# A minibinder against a FabA-like domain protein

The surface this minibinder covers on its target, a FabA-like domain protein from Paenibacillus, has two faces. One is the edge of a β-strand, with backbone groups available for pairing. The other is a patch of helices and loops, where aromatic and aliphatic side chains lie among polar ones.

Target sequence: MLLRLGGMHDSKMIEIRERSALVNMLPHQPPFRFVDHVTDYAAGKELKASFYPEPLREVLGDQQHPPASVLIEGLAQTAVIFVQLETDPLQPHEIPLLGKVEASIDGRVDWNAVISYKVTPIRLGRSQAALHGEVWANGERAICATLYVAISGREEKGVIA

Starting binder: MKRHVRMDAFEEGDGLFARVEEENDDGTKEKVVPAPFFLAAPTGKPTEEEQEEALEYYRRVLQ

Structure prediction before any mutation:
């Protein structure tokens, strides 16, 4: 009945195509989307993504380095993708919000470096989540954070008959 | 130099704000700034003014 797709090659192509589309789960649009690609997803455990900041440099003007505010927002965007994969995709009326951040900023990253984001769950609900996030560049961790994300509008469905 | 940051979003009036507290070896600083964290609202695109306000946030906060 179901055709079984052959081999590892077919599964890999499907998985790659799905990963390249995952950033479209974000409501954010250029120039305010700070994640380029999801690079790895382990359900229940972690999501990794990448960002190349150099094109954003012109939009932000005279910054010597990508600001930590950008990188923290990119972590939050990565977290919102993870929450959607673990729960449900956002509905059009649902708005992800970054409610609270506690972070250590250990260094700066270069505009011409590829940024790696990693998020792991601390606590996951459908409308609220706490996640650990890390920003890496050139093999070094620049930021370590706890992110508190909320999805506004999601809880409005509990019609209990 | 290692910097510790706490940020909290809150609403006041019709606006969304962030309280940003930063600690480093030189001491602790706190400020409140407009915080347009979302520019792709479900119903439309931000105005040019909203976009520029968001860019200014990223230029100025946590450099």
């Amino acid at each position: 009945m179901l055709l079984r797709l052959g081999g590892m090659h077919d599964s890999k192509m499907i998985e790659i195509r799905e990963r390249s589309a995952l950033v479209n789960m974000l409501p954010h649009q250029p120039p305010f989307r700070f994640v380029d690609h999801v690079t790895d997803y382990a359900a229940g455990k972690e999501l990794k993504a990448s960002f190349y900041p150099e094109p954003l440099r012109e939009v932000l003007g005279d910054q010597q380095h990508p600001p930590a505010s950008v990188l923290i927002e990119g972590l939050a965007q990565t977290a919102v993708i993870f929450v959607q994969l673990e729960t449900d995709p956002l509905q059009p009326h649902e708005i992800p919000l970054l409610g609270k951040v506690e972070a250590s900023i250990d260094g700066r990253v270069d505009w011409n470096a590829v940024i790696s984001y990693k998020v792991t769950p601390i606590r996951l609900g459908r409308s609220q989540a706490a996640l650990h996030g890390e920003v890496w560049a050139n093999g070094e961790r620049a930021i370590c954070a706890t992110l508190y994300v909320a999805i506004s509008g999601r809880e409005e469905k509990g019609v209990i008959a | 130099m290692k910097r510790h940051v706490r940020m909290d979003a809150f609403e006041e009036g019709d606006g969304l704000f962030a309280r940003v507290e930063e600690e480093n070896d030189d001491g602790t600083k706190e400020k409140v700034v407009p915080a347009p964290f979302f520019l792709a609202a479900p119903t439309g695109k931000p105005t040019e003014e909203e976009q520029e306000e968001a860019l200014e946030y990223y230029r100025r906060v946590l450099q």

In the starting design, the binder's first strand runs along the target's edge, pairing Arg3, Val5, Met7 and Ala9 with target Ile105, Ala103, Val101 and Gly99, respectively. The binder's helix lies across target Phe32, Val59, Leu60 and Ser69, and a long binder loop passes target His28. All structures here are models, and the effects on binding are predicted from them rather than measured.

## 1. F38W

Replacing Phe38 with tryptophan in the binder's long loop is predicted to be neutral. The phenylalanine rests against target His28, whereas the tryptophan lies on target Leu97 and forms a backbone hydrogen bond with Leu98. Elsewhere, binder Gln63 loses its backbone hydrogen bond to target Arg108. The contacts seem to be traded without net gain, and the starting design stays.

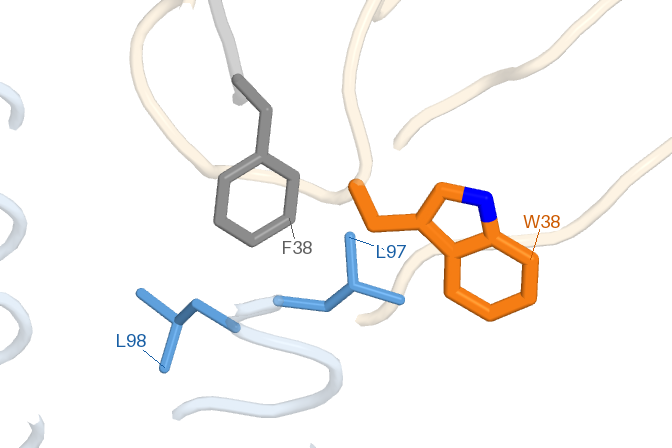
F38W near target Leu97 and Leu98, with the old binder overlaid on the new pose; in the close-ups, the old side chain is gray, the new one orange and target residues blue. The close-ups each come from a single predicted structure, whose polar contacts are dashed; the description keeps to bonds found in a majority of the models.

## 2. R3L

With leucine in place of Arg3 on the binder's first strand, predicted binding is about the same. Both residues pair with and lean on target Ile105. Leucine removes a positive charge close to target Arg108, but binder Leu62 loses contacts with target Ala68 and Ser69, which may offset any relief from repulsion. Arg3 is retained.

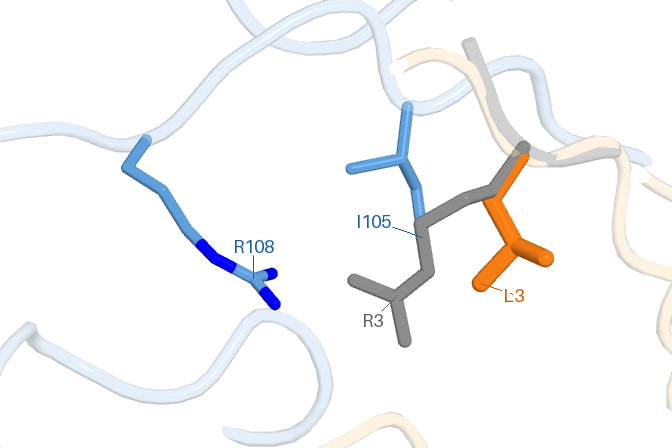
R3L beside target Ile105 and Arg108.

## 3. Y58S

Swapping Tyr58 of the binder's helix for serine gives a variant that scores far below the starting design. The tyrosine nestles among target Phe32, Phe34, Ser69, Val70 and Glu73, while serine only grazes its surroundings. Binder Phe37 picks up contacts with Phe34 and Glu73, but these apparently cannot replace a large ring seated in the patch. The swap is dropped.

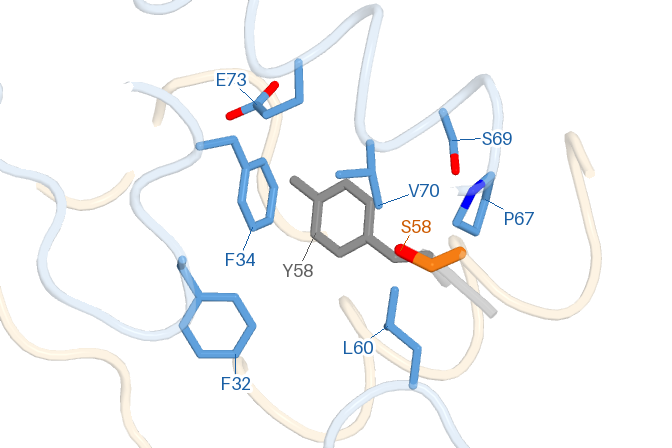
Y58S among target Phe32, Phe34, Ser69, Val70 and Glu73.

## 4. A40L

Leucine at position 40 of the binder's long loop is expected to make a stronger binder. The original alanine just brushes target His28, and the leucine makes similarly light contact with target Leu97. A larger nonpolar side chain could suit that hydrophobic neighbor, although such sparse contacts do not really explain the gain. A40L is carried forward as the best design so far.

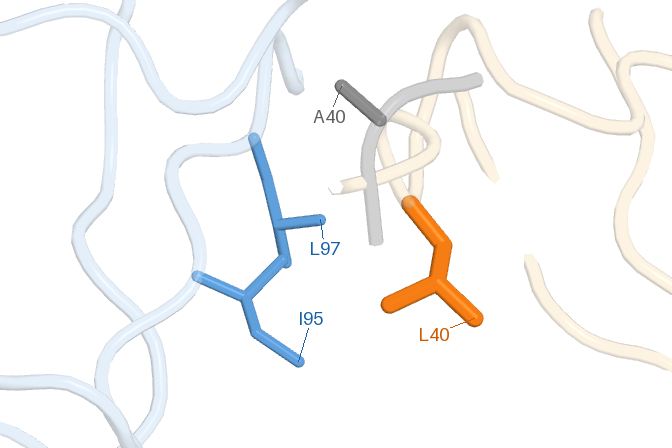
A40L near target Ile95 and Leu97, with the old binder overlaid on the new pose.

## 5. V61P

When proline replaces Val61 at the end of the binder's helix, predicted binding is much weaker. The valine sits against target Ser69 and hydrogen-bonds to it through the backbone. The proline variant cannot be placed reliably, so its contacts are unknown. Proline lacks an amide hydrogen and restricts the backbone, and it may distort this final turn. Val61 remains.

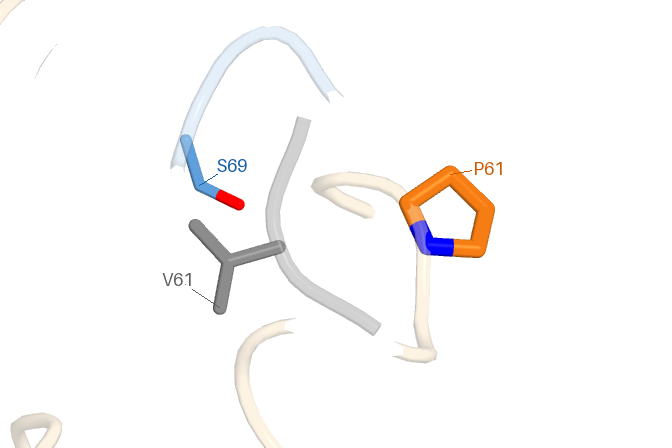
V61P beside target Ser69.

## 6. R59Y

Tyrosine in place of Arg59, also on the binder's helix, scores level with the best design so far. Arginine hydrogen-bonds to the backbone of target Val59 and Leu60 and lies against Leu60 and target Gln63. Tyrosine keeps all but the Val59 bond and also reaches target Pro67, while binder Leu62 loses its backbone bond to target Ala68. Either long side chain, with its hydrogen-bond donor, seems to serve, and arginine is kept.

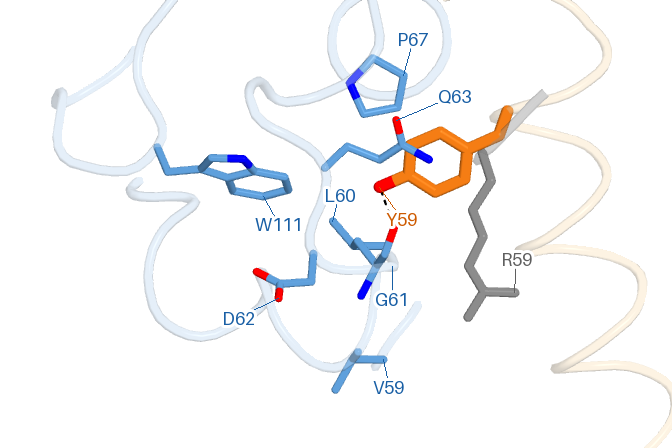
R59Y with target Val59, Leu60, Gln63 and Pro67.

## 7. H4M

Changing His4 of the binder's first strand to methionine is predicted to be deleterious. In the best design so far, the histidine only skims target Ala103 and Ser104. Methionine settles against Ser104, and its neighbors on the strand gain packing too, so the contacts do not account for the loss. Histidine may simply be a better match for the serine's polar hydroxyl, and it stays.

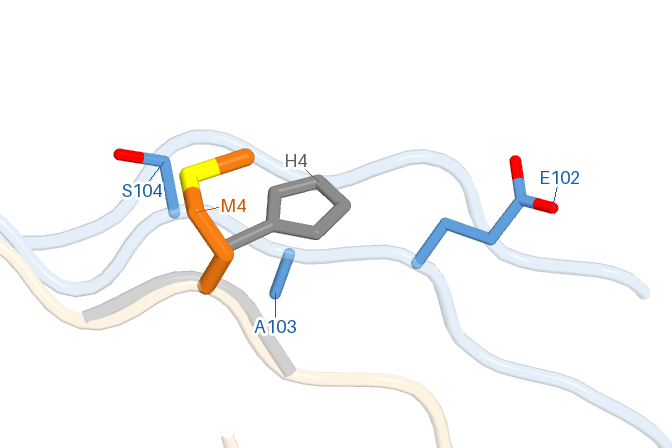
H4M alongside target Glu102, Ala103 and Ser104.

## 8. M7T

Threonine at position 7, further along the same strand, is expected to make a far weaker binder. Like methionine, it pairs through its backbone with target Val101, and it adds a side-chain hydrogen bond to that residue's backbone. The extra bond brings no predicted benefit, perhaps because a short, polar side chain is a poor substitute for a hydrophobic one here. Met7 is kept.

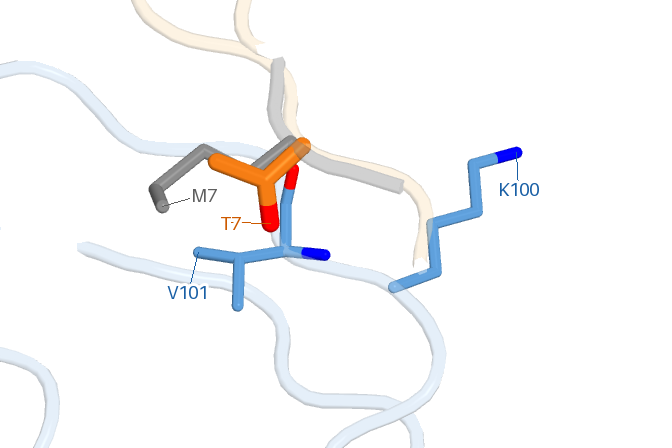
M7T opposite target Lys100 and Val101.

## 9. G44L

The variant with leucine for Gly44, in the binder's long loop, scores below the best design so far. Glycine lightly touches target Pro27 and Gln29, whereas leucine finds no consistent contact with the target. The loop may depend on glycine's small size or backbone freedom to approach this surface. The swap is not adopted.

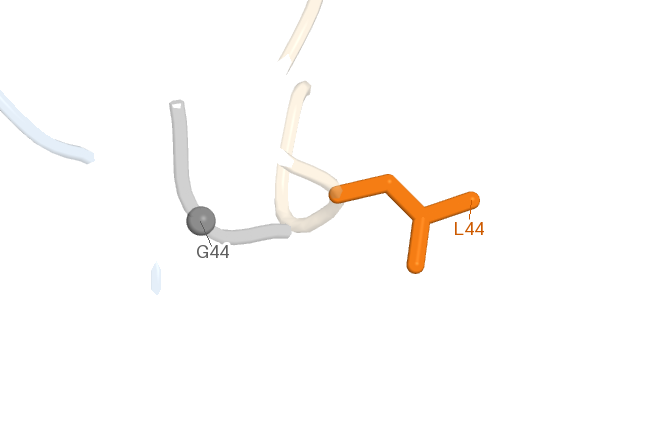
G44L with the old binder overlaid on the new pose and no target residue close enough to be drawn.

## 10. V5T

Predicted binding is weaker when Val5 of the binder's first strand becomes threonine. The backbone pairing with target Ala103 survives, and the threonine also rests on that residue. Since the two side chains have nearly the same shape, the likely cost is the exchange of a methyl for a hydroxyl near nonpolar target Ala103 and Ile105. Valine stays.

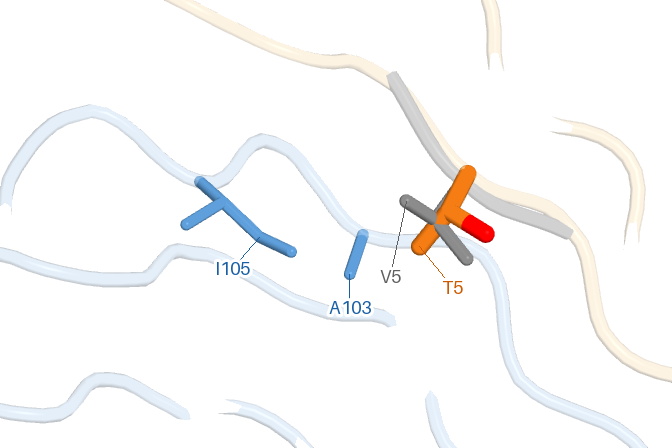
V5T next to target Ala103 and Ile105.

## 11. A41G

Trimming Ala41 to glycine in the binder's long loop is predicted to be beneficial. Alanine makes only glancing contact with target His28 and Ile95, but the glycine backbone hydrogen-bonds to target His28 and Glu73. The rest of the loop engages as well: binder Phe38 pairs with target Leu98, Leu40 presses on Glu73, and binder Gly44 pairs with target Pro27.

Removing the methyl group plausibly lets the loop adopt a shape that fits more closely. The best design so far now carries A40L+A41G.

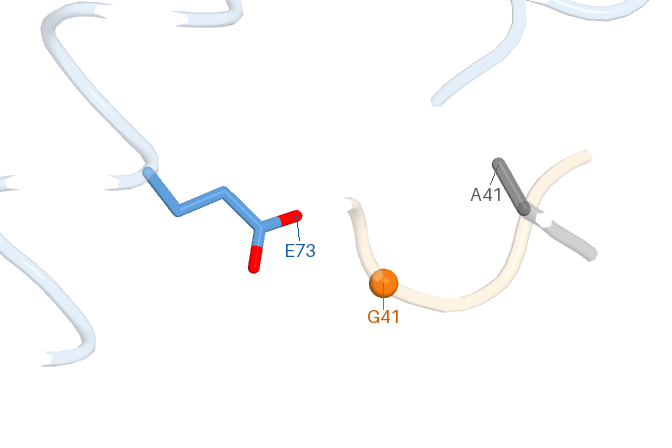
A41G near target Glu73, with the old binder overlaid on the new pose.

## 12. Q63R

Arginine in place of the binder's last residue, Gln63, leaves predicted binding essentially unchanged. The glutamine hydrogen-bonds to the target's own Gln63, while the arginine has only faint contact with that residue and with target Arg108. A hydrogen bond at a chain end probably contributes little, since water competes readily for it. Glutamine is retained.

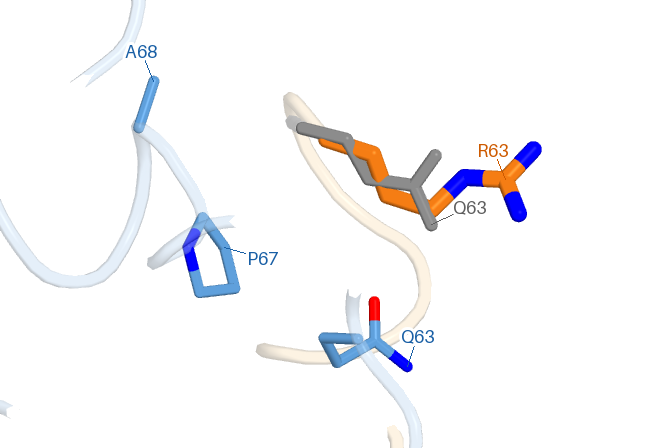
Q63R near target Gln63, Pro67 and Ala68.

## 13. F38W

Tryptophan at binder position 38, now on the A40L+A41G background, again scores about the same as phenylalanine. This time both residues lie on target Leu97 and pair through the backbone with Leu98. The larger ring finds no new partner, and binder Leu62 loses its backbone bond to target Ala68. Phe38 stays.

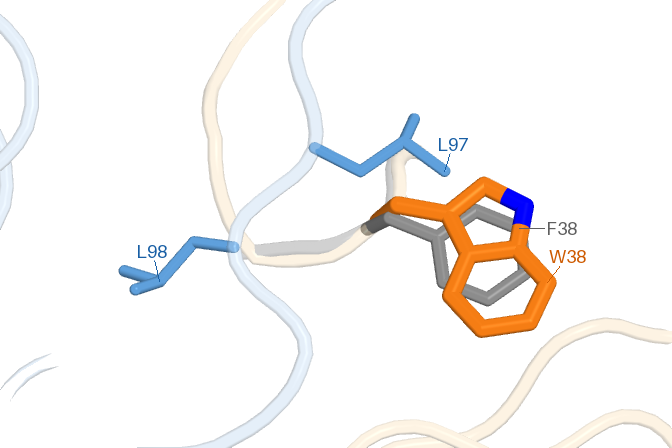
F38W against target Leu97 and Leu98.

## 14. M7I

Isoleucine for Met7 on the binder's first strand is predicted to be neutral. The pairing with target Val101 holds, while binder His4 gains a hydrogen bond to target Ser104 and binder Val5 gains packing on Ala103 and Ile105. Isoleucine and threonine both branch at the β-carbon, so branching is unlikely to explain the earlier loss with threonine. Hydrophobic bulk is the more likely requirement. Methionine is kept.

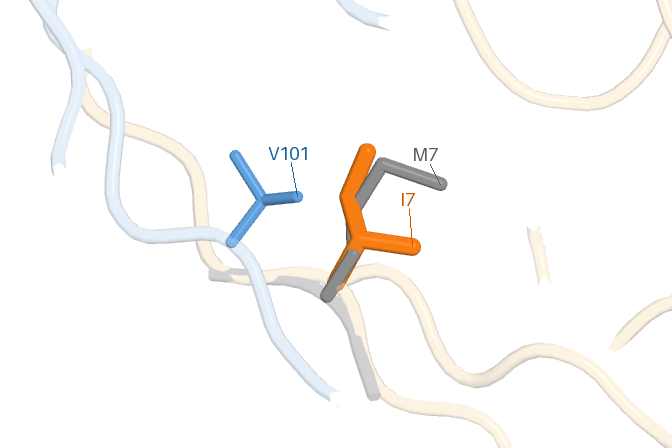
M7I opposite target Val101.

## 15. L40F

Enlarging Leu40 to phenylalanine is expected to give a much weaker binder. With Gly41 next to it in the loop, the leucine now occupies a pocket lined by target His28, Glu73, Ala76, Pro96, Leu97 and Leu98. Phenylalanine reaches target Val80 and hydrogen-bonds through its backbone to His28 and Glu73, but no longer packs against those residues or Leu98. Binder Phe38 also loses its pairing with Leu98. The rigid ring seems to push the loop out of position, and Leu40 is retained.

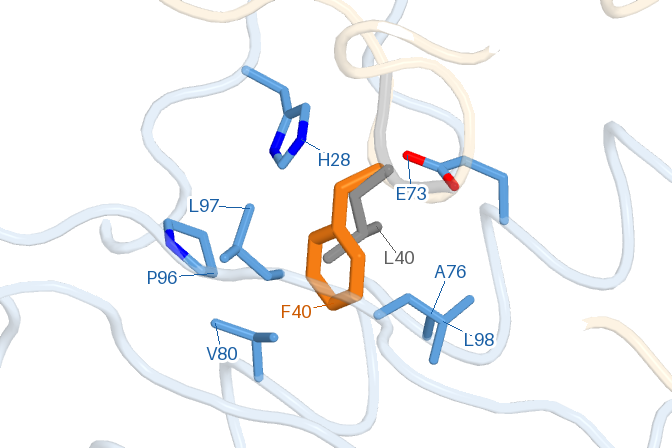
L40F among target His28, Glu73, Ala76, Val80, Pro96, Leu97 and Leu98.

## 16. F38D

Aspartate in place of binder Phe38 makes no appreciable difference to predicted binding. Although small and charged, it preserves both the contact with target Leu97 and the backbone bond to Leu98. Together with the tryptophan variants, this suggests that position 38 contributes mainly through its backbone. The best design so far is unchanged.

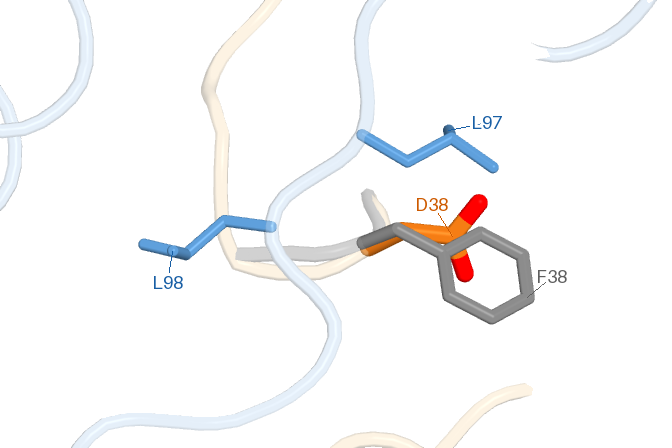
F38D beside target Leu97 and Leu98.

## 17. L39K

Replacing Leu39 with lysine in the same loop weakens predicted binding. Leucine rests on target Leu98, whereas lysine lies against target Ile95 and Leu97. Binder Leu40 gains a backbone hydrogen bond to target His28, but binder Phe38 loses both its packing on Leu97 and its pairing with Leu98. A charged side chain probably suits this nonpolar stretch poorly and shifts the loop. The swap is discarded.

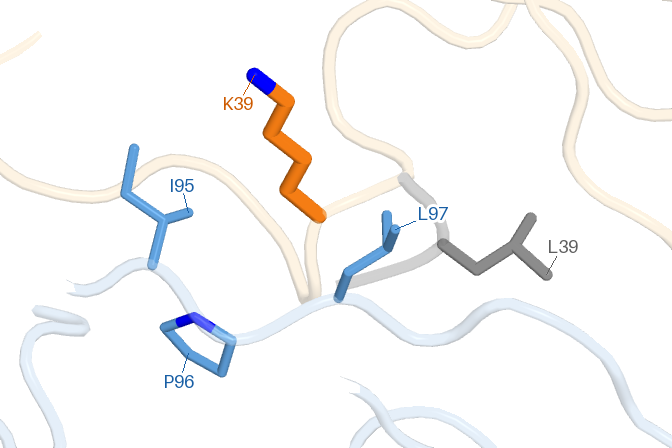
L39K near target Ile95, Pro96 and Leu97, with the old binder overlaid on the new pose.

## The resulting design

The best design overall is A40L+A41G. It is expected to be a stronger binder than the starting design, and its interface is modelled with confidence.

Final binder: MKRHVRMDAFEEGDGLFARVEEENDDGTKEKVVPAPFFLLGPTGKPTEEEQEEALEYYRRVLQ

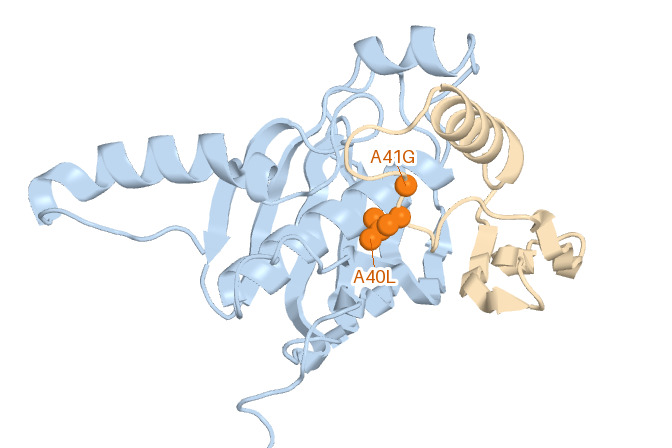
The whole final complex, with the target in pale blue, the binder in pale orange and the side chains that differ from the start as orange spheres.

## What this target wants from a binder

Along the target's strand edge, from Gly99 to Ile105, the predictions favor backbone pairing supported by nonpolar side chains: valine at binder position 5 and methionine or isoleucine at 7. Threonine is disfavored at both, even where it adds a hydrogen bond. At position 4, histidine is preferred to methionine.

On the binder's helix, they favor the large aromatic Tyr58, set against target Phe32, Phe34 and Glu73. Shrinking it to serine or placing proline at 61 carries a heavy predicted penalty.

In the long loop, they favor close fit. Leu39 covers target Leu98, Leu40 fills the pocket between target His28, Ala76 and Leu97, and Gly41 and Gly44 bring the backbone within hydrogen-bonding reach of the target. Lysine at 39, phenylalanine at 40 and leucine at 44 are all predicted to weaken binding. Binder positions 3, 38, 59 and 63 accept the swaps tried with little predicted effect, and so appear to leave the most room for variation.